Target, a CBS domain-containing protein from Methylophaga: MTERIITLSVTEWLQKHPAMLVSVSPDTDILDIVRAMLAHESRDAYVIENGRVRGHLSFNKLVNHLFSHDRPVHSHRQLFARVSAATAEELMDPHFAYCREDEQINQILHRQLQCDVSDLVVLATDNTPIGVIKLTEVVRESLQ

Starting binder, a nanobody: EVQLVESGGGLVQAGGSLRLSCVASGITFDNLIMAWYRQPPGNERDWVATIISTSTRYADSVKGRFTVSRDNAKNTLYLQMNSLEPEDTATYYCWDMNNGIWGQGTLVTVSS

Folding the sequences together gives this model.
Amino acid sequence: MTERIITLSVTEWLQKHPAMLVSVSPDTDILDIVRAMLAHESRDAYVIENGRVRGHLSFNKLVNHLFSHDRPVHSHRQLFARVSAATAEELMDPHFAYCREDEQINQILHRQLQCDVSDLVVLATDNTPIGVIKLTEVVRESLQ
Amino acid sequence: EVQLVESGGGLVQAGGSLRLSCVASGITFDNLIMAWYRQPPGNERDWVATIISTSTRYADSVKGRFTVSRDNAKNTLYLQMNSLEPEDTATYYCWDMNNGIWGQGTLVTVSS
């Protein structure tokens, strides 16, 4: 099992482990981003425009934006106003981690841990998203 | 609610052709990353083809024989399968990567 995981390419992995890419448009507000992440139990989302990935959104960063101690929320109205004031494009990291099809899963696991990314996007050379490598699935397969 | 419904499967002789359809409802099709997967009897699901915008990608085993396309006005994804071989026998599923939704599948049986 462990030897098999080490030798798998991203291409081989994607064929057997399809995973949802949580994506949003640049103008999606923060509440809808968080709702999408919660609905799909994902800690990562990607901003996609014209079929290409523009940036990455971290759940922890979004929660920090909503509930920062230096900006206390005293009512649901204040919280709603705060969530409506920020968009995916404003909050995203345009210098996001990714991987390519010809990489090996052990390299991906290392990168996911090094970059603190659970759902790592796989990009073609033209930056179109062609898949996602979920850390939880890599770990699950390694423990079988 | 997003739903995907495949159709067009059936029994075909080796060397023959089939065209599969996948109709999406409950969402605008235009910006979705859509794919075809297949599951041979008693085996795991395997990737067949992906389409995003106008960009297409194919598994090596079907390259040159299968063509994925879509009609955004009809919210329909197509898979044209030519030069079918017995190894292509499987249940074919469409996949919406953005919503994590599978269709119910359509069975293709290729006889020798």

The site centred on two stretches of the target, Leu14 to Ser23 and Ala124 to Gly131 (both chains are numbered sequentially). Binder Tyr37, Trp95 and Trp102 gathered around target Pro18, while binder Trp47 lay against target Gln15. In CDR3, Met97 formed a backbone hydrogen bond with target Leu21, and in CDR2, Arg57 formed a salt bridge with target Glu101. All structures and binding effects here were computed, not measured.

## Variant 1

The starting binder was the first template, the best design so far. The p.Ile52Met/p.Arg57Tyr variant replaced Ile52, which touched target Gly51, Thr128 and Pro129, and Arg57, which met target Glu101 and Ile130. Predicted binding deteriorated. No reliable pose emerged. Losing the salt bridge may have contributed, though the edits were not separated.

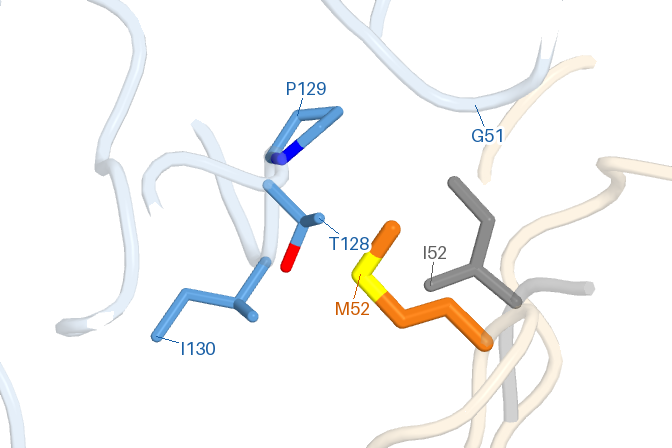
The p.Ile52Met edit (old side chain gray, new orange) with target Gly51, Thr128, Pro129 and Ile130 (blue). In every panel, a dashed line is a polar contact in that particular model; the text goes by what most predictions agree on, which may be fewer bonds.

## Variant 2

In CDR1, p.Ile33Trp enlarged a residue that grazed target Leu21, Ile48 and Pro129. Our model estimated that it diminished binding. The binder could not be placed confidently, perhaps because the indole ring lacked room.

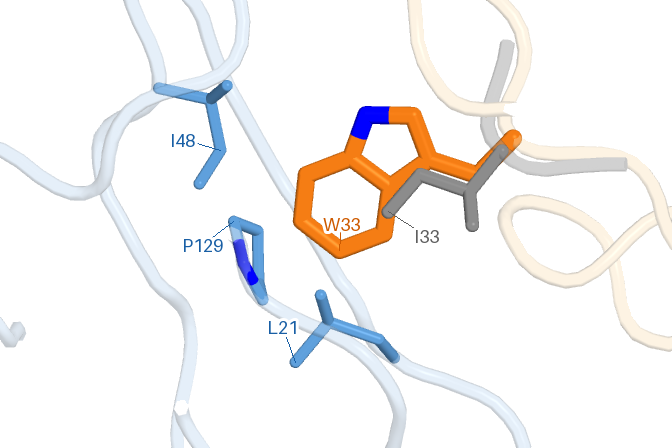
The p.Ile33Trp edit with target Leu21, Ile48 and Pro129.

## Variant 3

Next, p.Ile33Val/p.Met97Glu/p.Gly100Arg changed Ile33 along with Met97, which lay against target Leu21 and Gly131, and Gly100, which brushed target Met20. The predicted interaction was greatly weakened. No dependable pose remained, but a charge at position 97 would plausibly suit its largely nonpolar surroundings poorly.

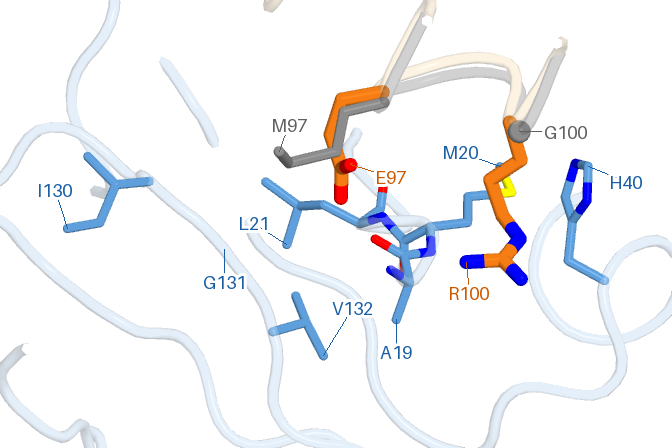
The p.Met97Glu/p.Gly100Arg edits, laid onto the template's pose, with target Met20, Leu21 and Gly131.

## Variant 4

Alone, p.Met97Phe put an aromatic ring in place of the side chain beside target Leu21 and Gly131. It was predicted to reduce affinity. The pose became uncertain, suggesting that methionine's flexible shape mattered as well as its hydrophobicity.

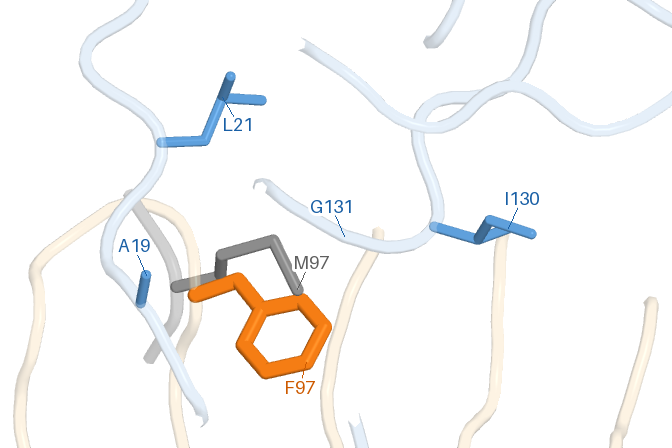
The p.Met97Phe edit with target Ala19, Leu21, Ile130 and Gly131.

## Variant 5

The p.Arg57Lys/p.Met97Ala variant shortened the partners of target Glu101 and Leu21, respectively. Modelled binding deteriorated sharply, leaving no trustworthy pose. Since lysine kept the positive charge, lost methionine packing was the likelier cause, though unproven.

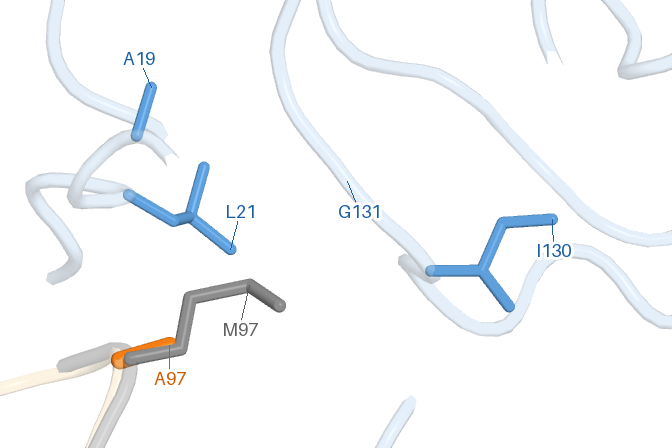
The p.Met97Ala edit, laid onto the template's pose, with target Leu21 and Gly131.

## Variant 6

With p.Ile33Lys/p.Gly100Tyr, two light contacts changed: Ile33 near target Leu21, Ile48 and Pro129, and Gly100 near target Met20. Our model estimated that binding diminished greatly, and it offered no firm pose. A charge among nonpolar residues could have been responsible, as could a ring replacing glycine.

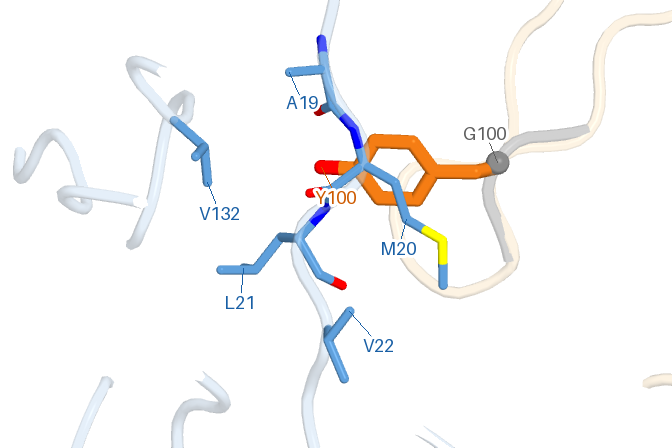
The p.Gly100Tyr edit, laid onto the template's pose, with target Ala19, Met20 and Leu21.

## Variant 7

Before p.Ser55Tyr/p.Asn98Phe/p.Asn99Asp, Ser55 grazed target Asp126, Asn98 hydrogen-bonded to target Ser23, and Asn99 skimmed target Met20 and His40. The predicted interaction was strengthened, and this became the template.

Phe98 packed against target Leu21, Ser23 and Ile48, Asp99 stayed near target Met20, and Tyr55 found no steady partner. The pose also shifted. Binder Tyr37 gained a hydrogen bond to the backbone of target Gln15, and binder Ile52 moved from target Gly51 and Pro129 to Ile130, which binder Arg57 released. Either the new hydrophobic packing or the repositioning may have helped.

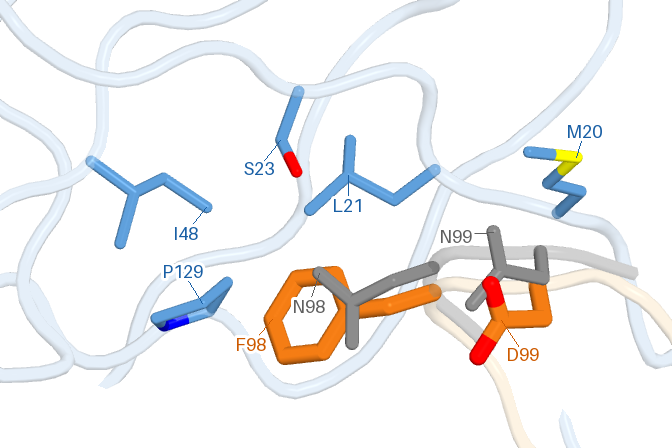
The p.Asn98Phe/p.Asn99Asp edits with target Met20, Leu21, Ser23 and Ile48.

## Variant 8

The p.Ile52Trp/p.Phe98Ser variant enlarged the residue on target Ile130 and shrank the one on target Leu21, Ser23 and Ile48. It was computed to be strongly affinity-reducing. No clear pose resulted; tryptophan may have been crowded in this template.

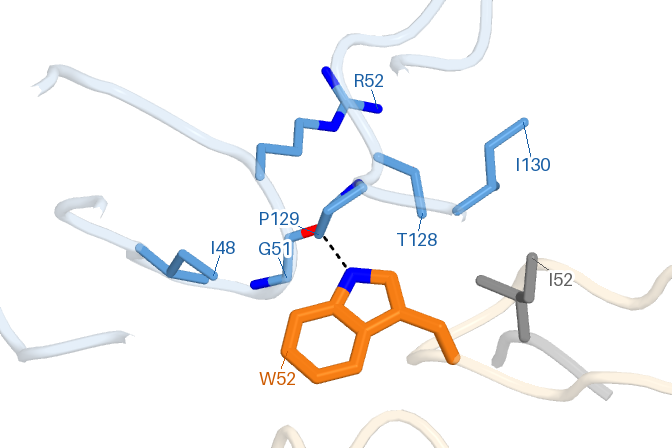
The p.Ile52Trp edit with target Thr128, Pro129 and Ile130.

## Variant 9

The p.Ile33Thr edit altered a residue that now rested on target Pro129. Predicted binding improved, and the edit was kept. Thr33 hydrogen-bonded to the backbone of target Pro129, and binder Met97 gained packing on that proline. A smaller, polar side chain apparently suited this accessible stretch of backbone.

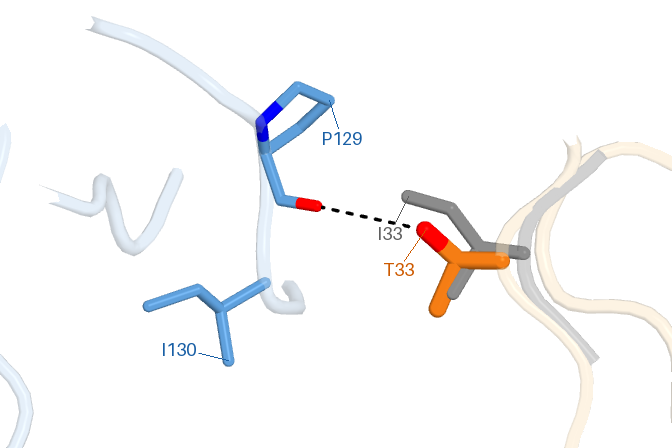
The p.Ile33Thr edit with target Pro129 and Ile130.

## Variant 10

Before p.Thr54Arg/p.Phe98Ile/p.Gly100Ser, Thr54 grazed target Asp126 and Thr128, Phe98 covered target Leu21, Ser23, Ile48 and Pro129, and Gly100 brushed target Met20. Our model estimated that binding fell steeply. Without a reliable pose the cause was unclear, though CDR3 may have needed glycine's backbone freedom.

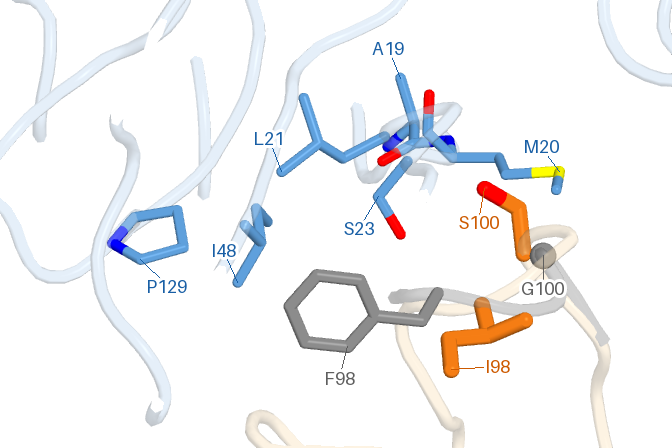
The p.Phe98Ile/p.Gly100Ser edits, laid onto the template's pose, with target Met20, Leu21 and Ile48.

## Variant 11

The p.Thr54Asp/p.Gly100Ser variant revisited the light contacts with target Asp126, Thr128 and Met20. The modelled interaction was much weakened, and the pose was unresolved. Repulsion from target Asp126 and the loss of glycine were both plausible causes.

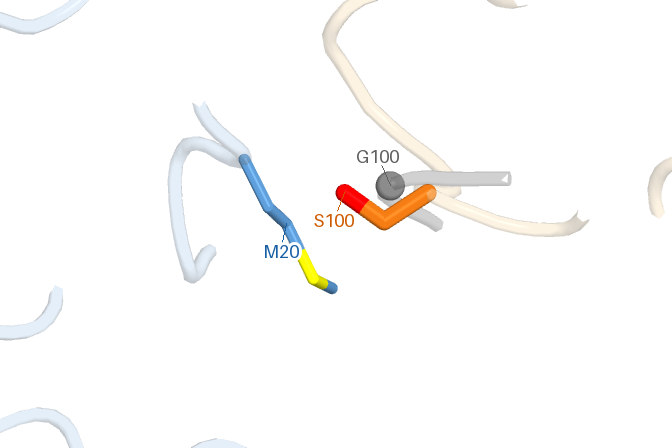
The p.Gly100Ser edit with target Met20.

## Variant 12

With p.Phe98Ser/p.Asp99Asn, the ring on target Leu21, Ser23, Ile48 and Pro129 was removed, and asparagine returned beside target Met20. The change was predicted to enhance affinity and was carried forward.

Ser98 only grazed target Met20 and Leu21, and Asn99 still brushed target Met20. However, binder Leu32 gained packing on target Pro129, and binder Thr33 bonded to the backbone of target Ile130. The benefit may therefore have come indirectly, through CDR1.

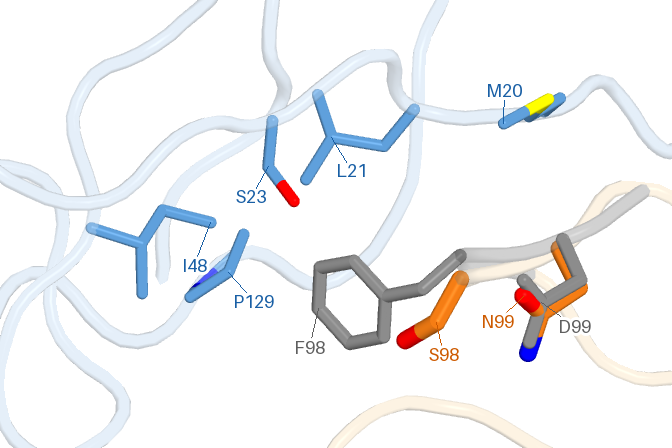
The p.Phe98Ser/p.Asp99Asn edits with target Met20, Leu21, Ser23 and Ile48.

## Variant 13

The p.Thr54Asn edit exchanged a residue in faint contact with target Asp126. Predicted binding remained comparable, so the template stood. Asn54 made no lasting contact, consistent with a peripheral position.

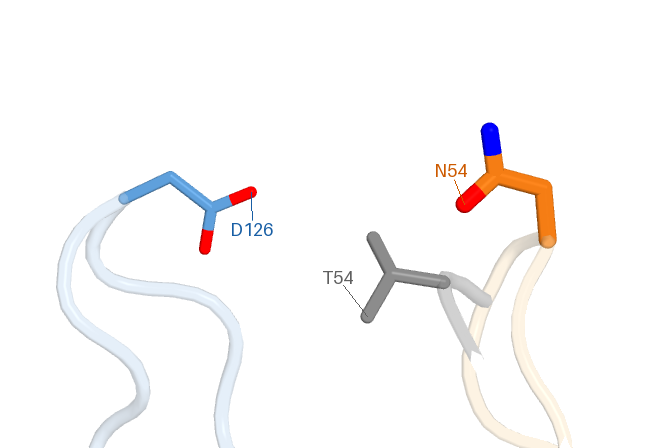
The p.Thr54Asn edit with target Asp126.

## Variant 14

The p.Thr33Gly/p.Ile52Trp variant changed two partners of target Ile130: Thr33 bonded to its backbone, and Ile52 packed against it. Our model estimated that the pair boosted binding, making this the template.

Gly33 had no steady contact, while Trp52 supplied both the hydrogen bond and the packing. Binder Leu32 gained target Leu21, and binder Tyr55 reached target Ala124 and hydrogen-bonded to target Asp126. Tryptophan had fared badly alongside Ile33 in variant 8, so glycine may have made room for it, although position 99 also differed.

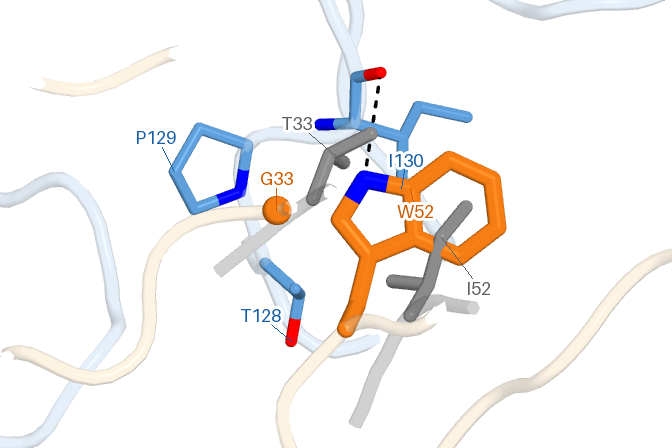
The p.Thr33Gly/p.Ile52Trp edits with target Thr128, Pro129 and Ile130.

## Variant 15

The p.Asn31Tyr edit replaced a CDR1 residue with no stable target partner. The predicted interaction was preserved, and the edit was not kept. Tyr31 packed against target Asn50 and Gly51, but binder Leu32 lost target Ile48, possibly cancelling the gain.

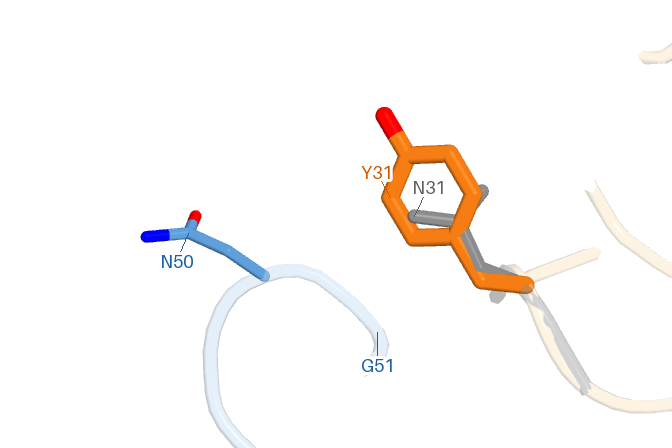
The p.Asn31Tyr edit with target Asn50 and Gly51.

## Variant 16

The p.Tyr55Ile/p.Gly100Ala variant replaced the ring on target Ala124, Asp126 and Thr128, and the glycine near target Met20. It was predicted to reduce affinity greatly, with no credible pose. Isoleucine could not retain the side-chain hydrogen bond to target Asp126, but either edit might have been responsible.

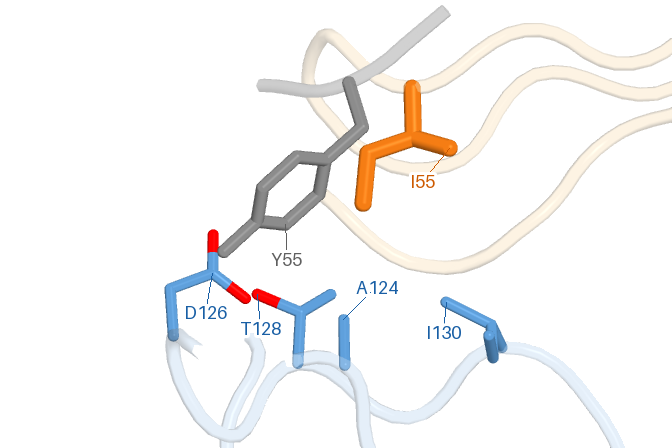
The p.Tyr55Ile edit with target Ala124, Asp126 and Thr128.

## Variant 17

With p.Ser53Gly/p.Gly100His, residues lightly touching target Thr128 and Met20, respectively, were changed. Computed binding deteriorated severely. Gly53 had no steady partner, while His100 packed against target Met20. These contacts did not explain the loss; altered loop conformations might.

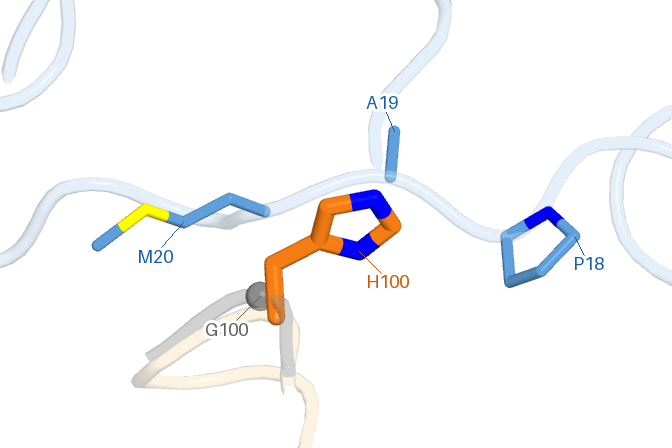
The p.Gly100His edit with target Pro18, Ala19 and Met20.

## What the predictions favored

Variant 14 was the best design, with a confidently modelled interface and far better predicted binding than the start. Its net edits were p.Ile33Gly/p.Ile52Trp/p.Ser55Tyr/p.Asn98Ser.

Final binder: EVQLVESGGGLVQAGGSLRLSCVASGITFDNLGMAWYRQPPGNERDWVATIWSTYTRYADSVKGRFTVSRDNAKNTLYLQMNSLEPEDTATYYCWDMSNGIWGQGTLVTVSS

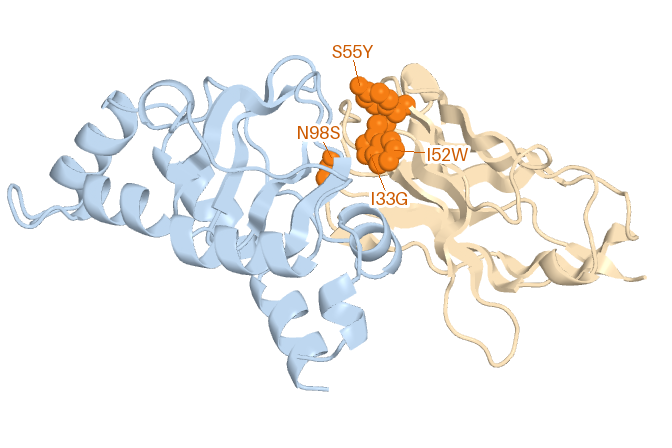
The final complex, with target pale blue, binder pale orange and side chains differing from the start as orange spheres.

The predictions favored hydrophobic packing combined with hydrogen bonds to the target's backbone. Binder Tyr37, Trp47, Trp95 and Trp102, never edited, provided an aromatic surface for target Gln15, Pro18 and Ala19. Flexible Met97 and aliphatic Leu32 on the binder covered target Leu21 and its neighbours. In CDR2, the preferred arrangement was tryptophan at 52 for target Ile130, paired with glycine at CDR1 position 33, plus tyrosine at 55 for target Asp126 and arginine at 57 for target Glu101.

The predictions argued against bulk at binder position 33 and against replacing Met97, whereas a small serine sufficed at 98. They also favored keeping binder Gly100: every variant that replaced it fared far worse, although none changed it alone.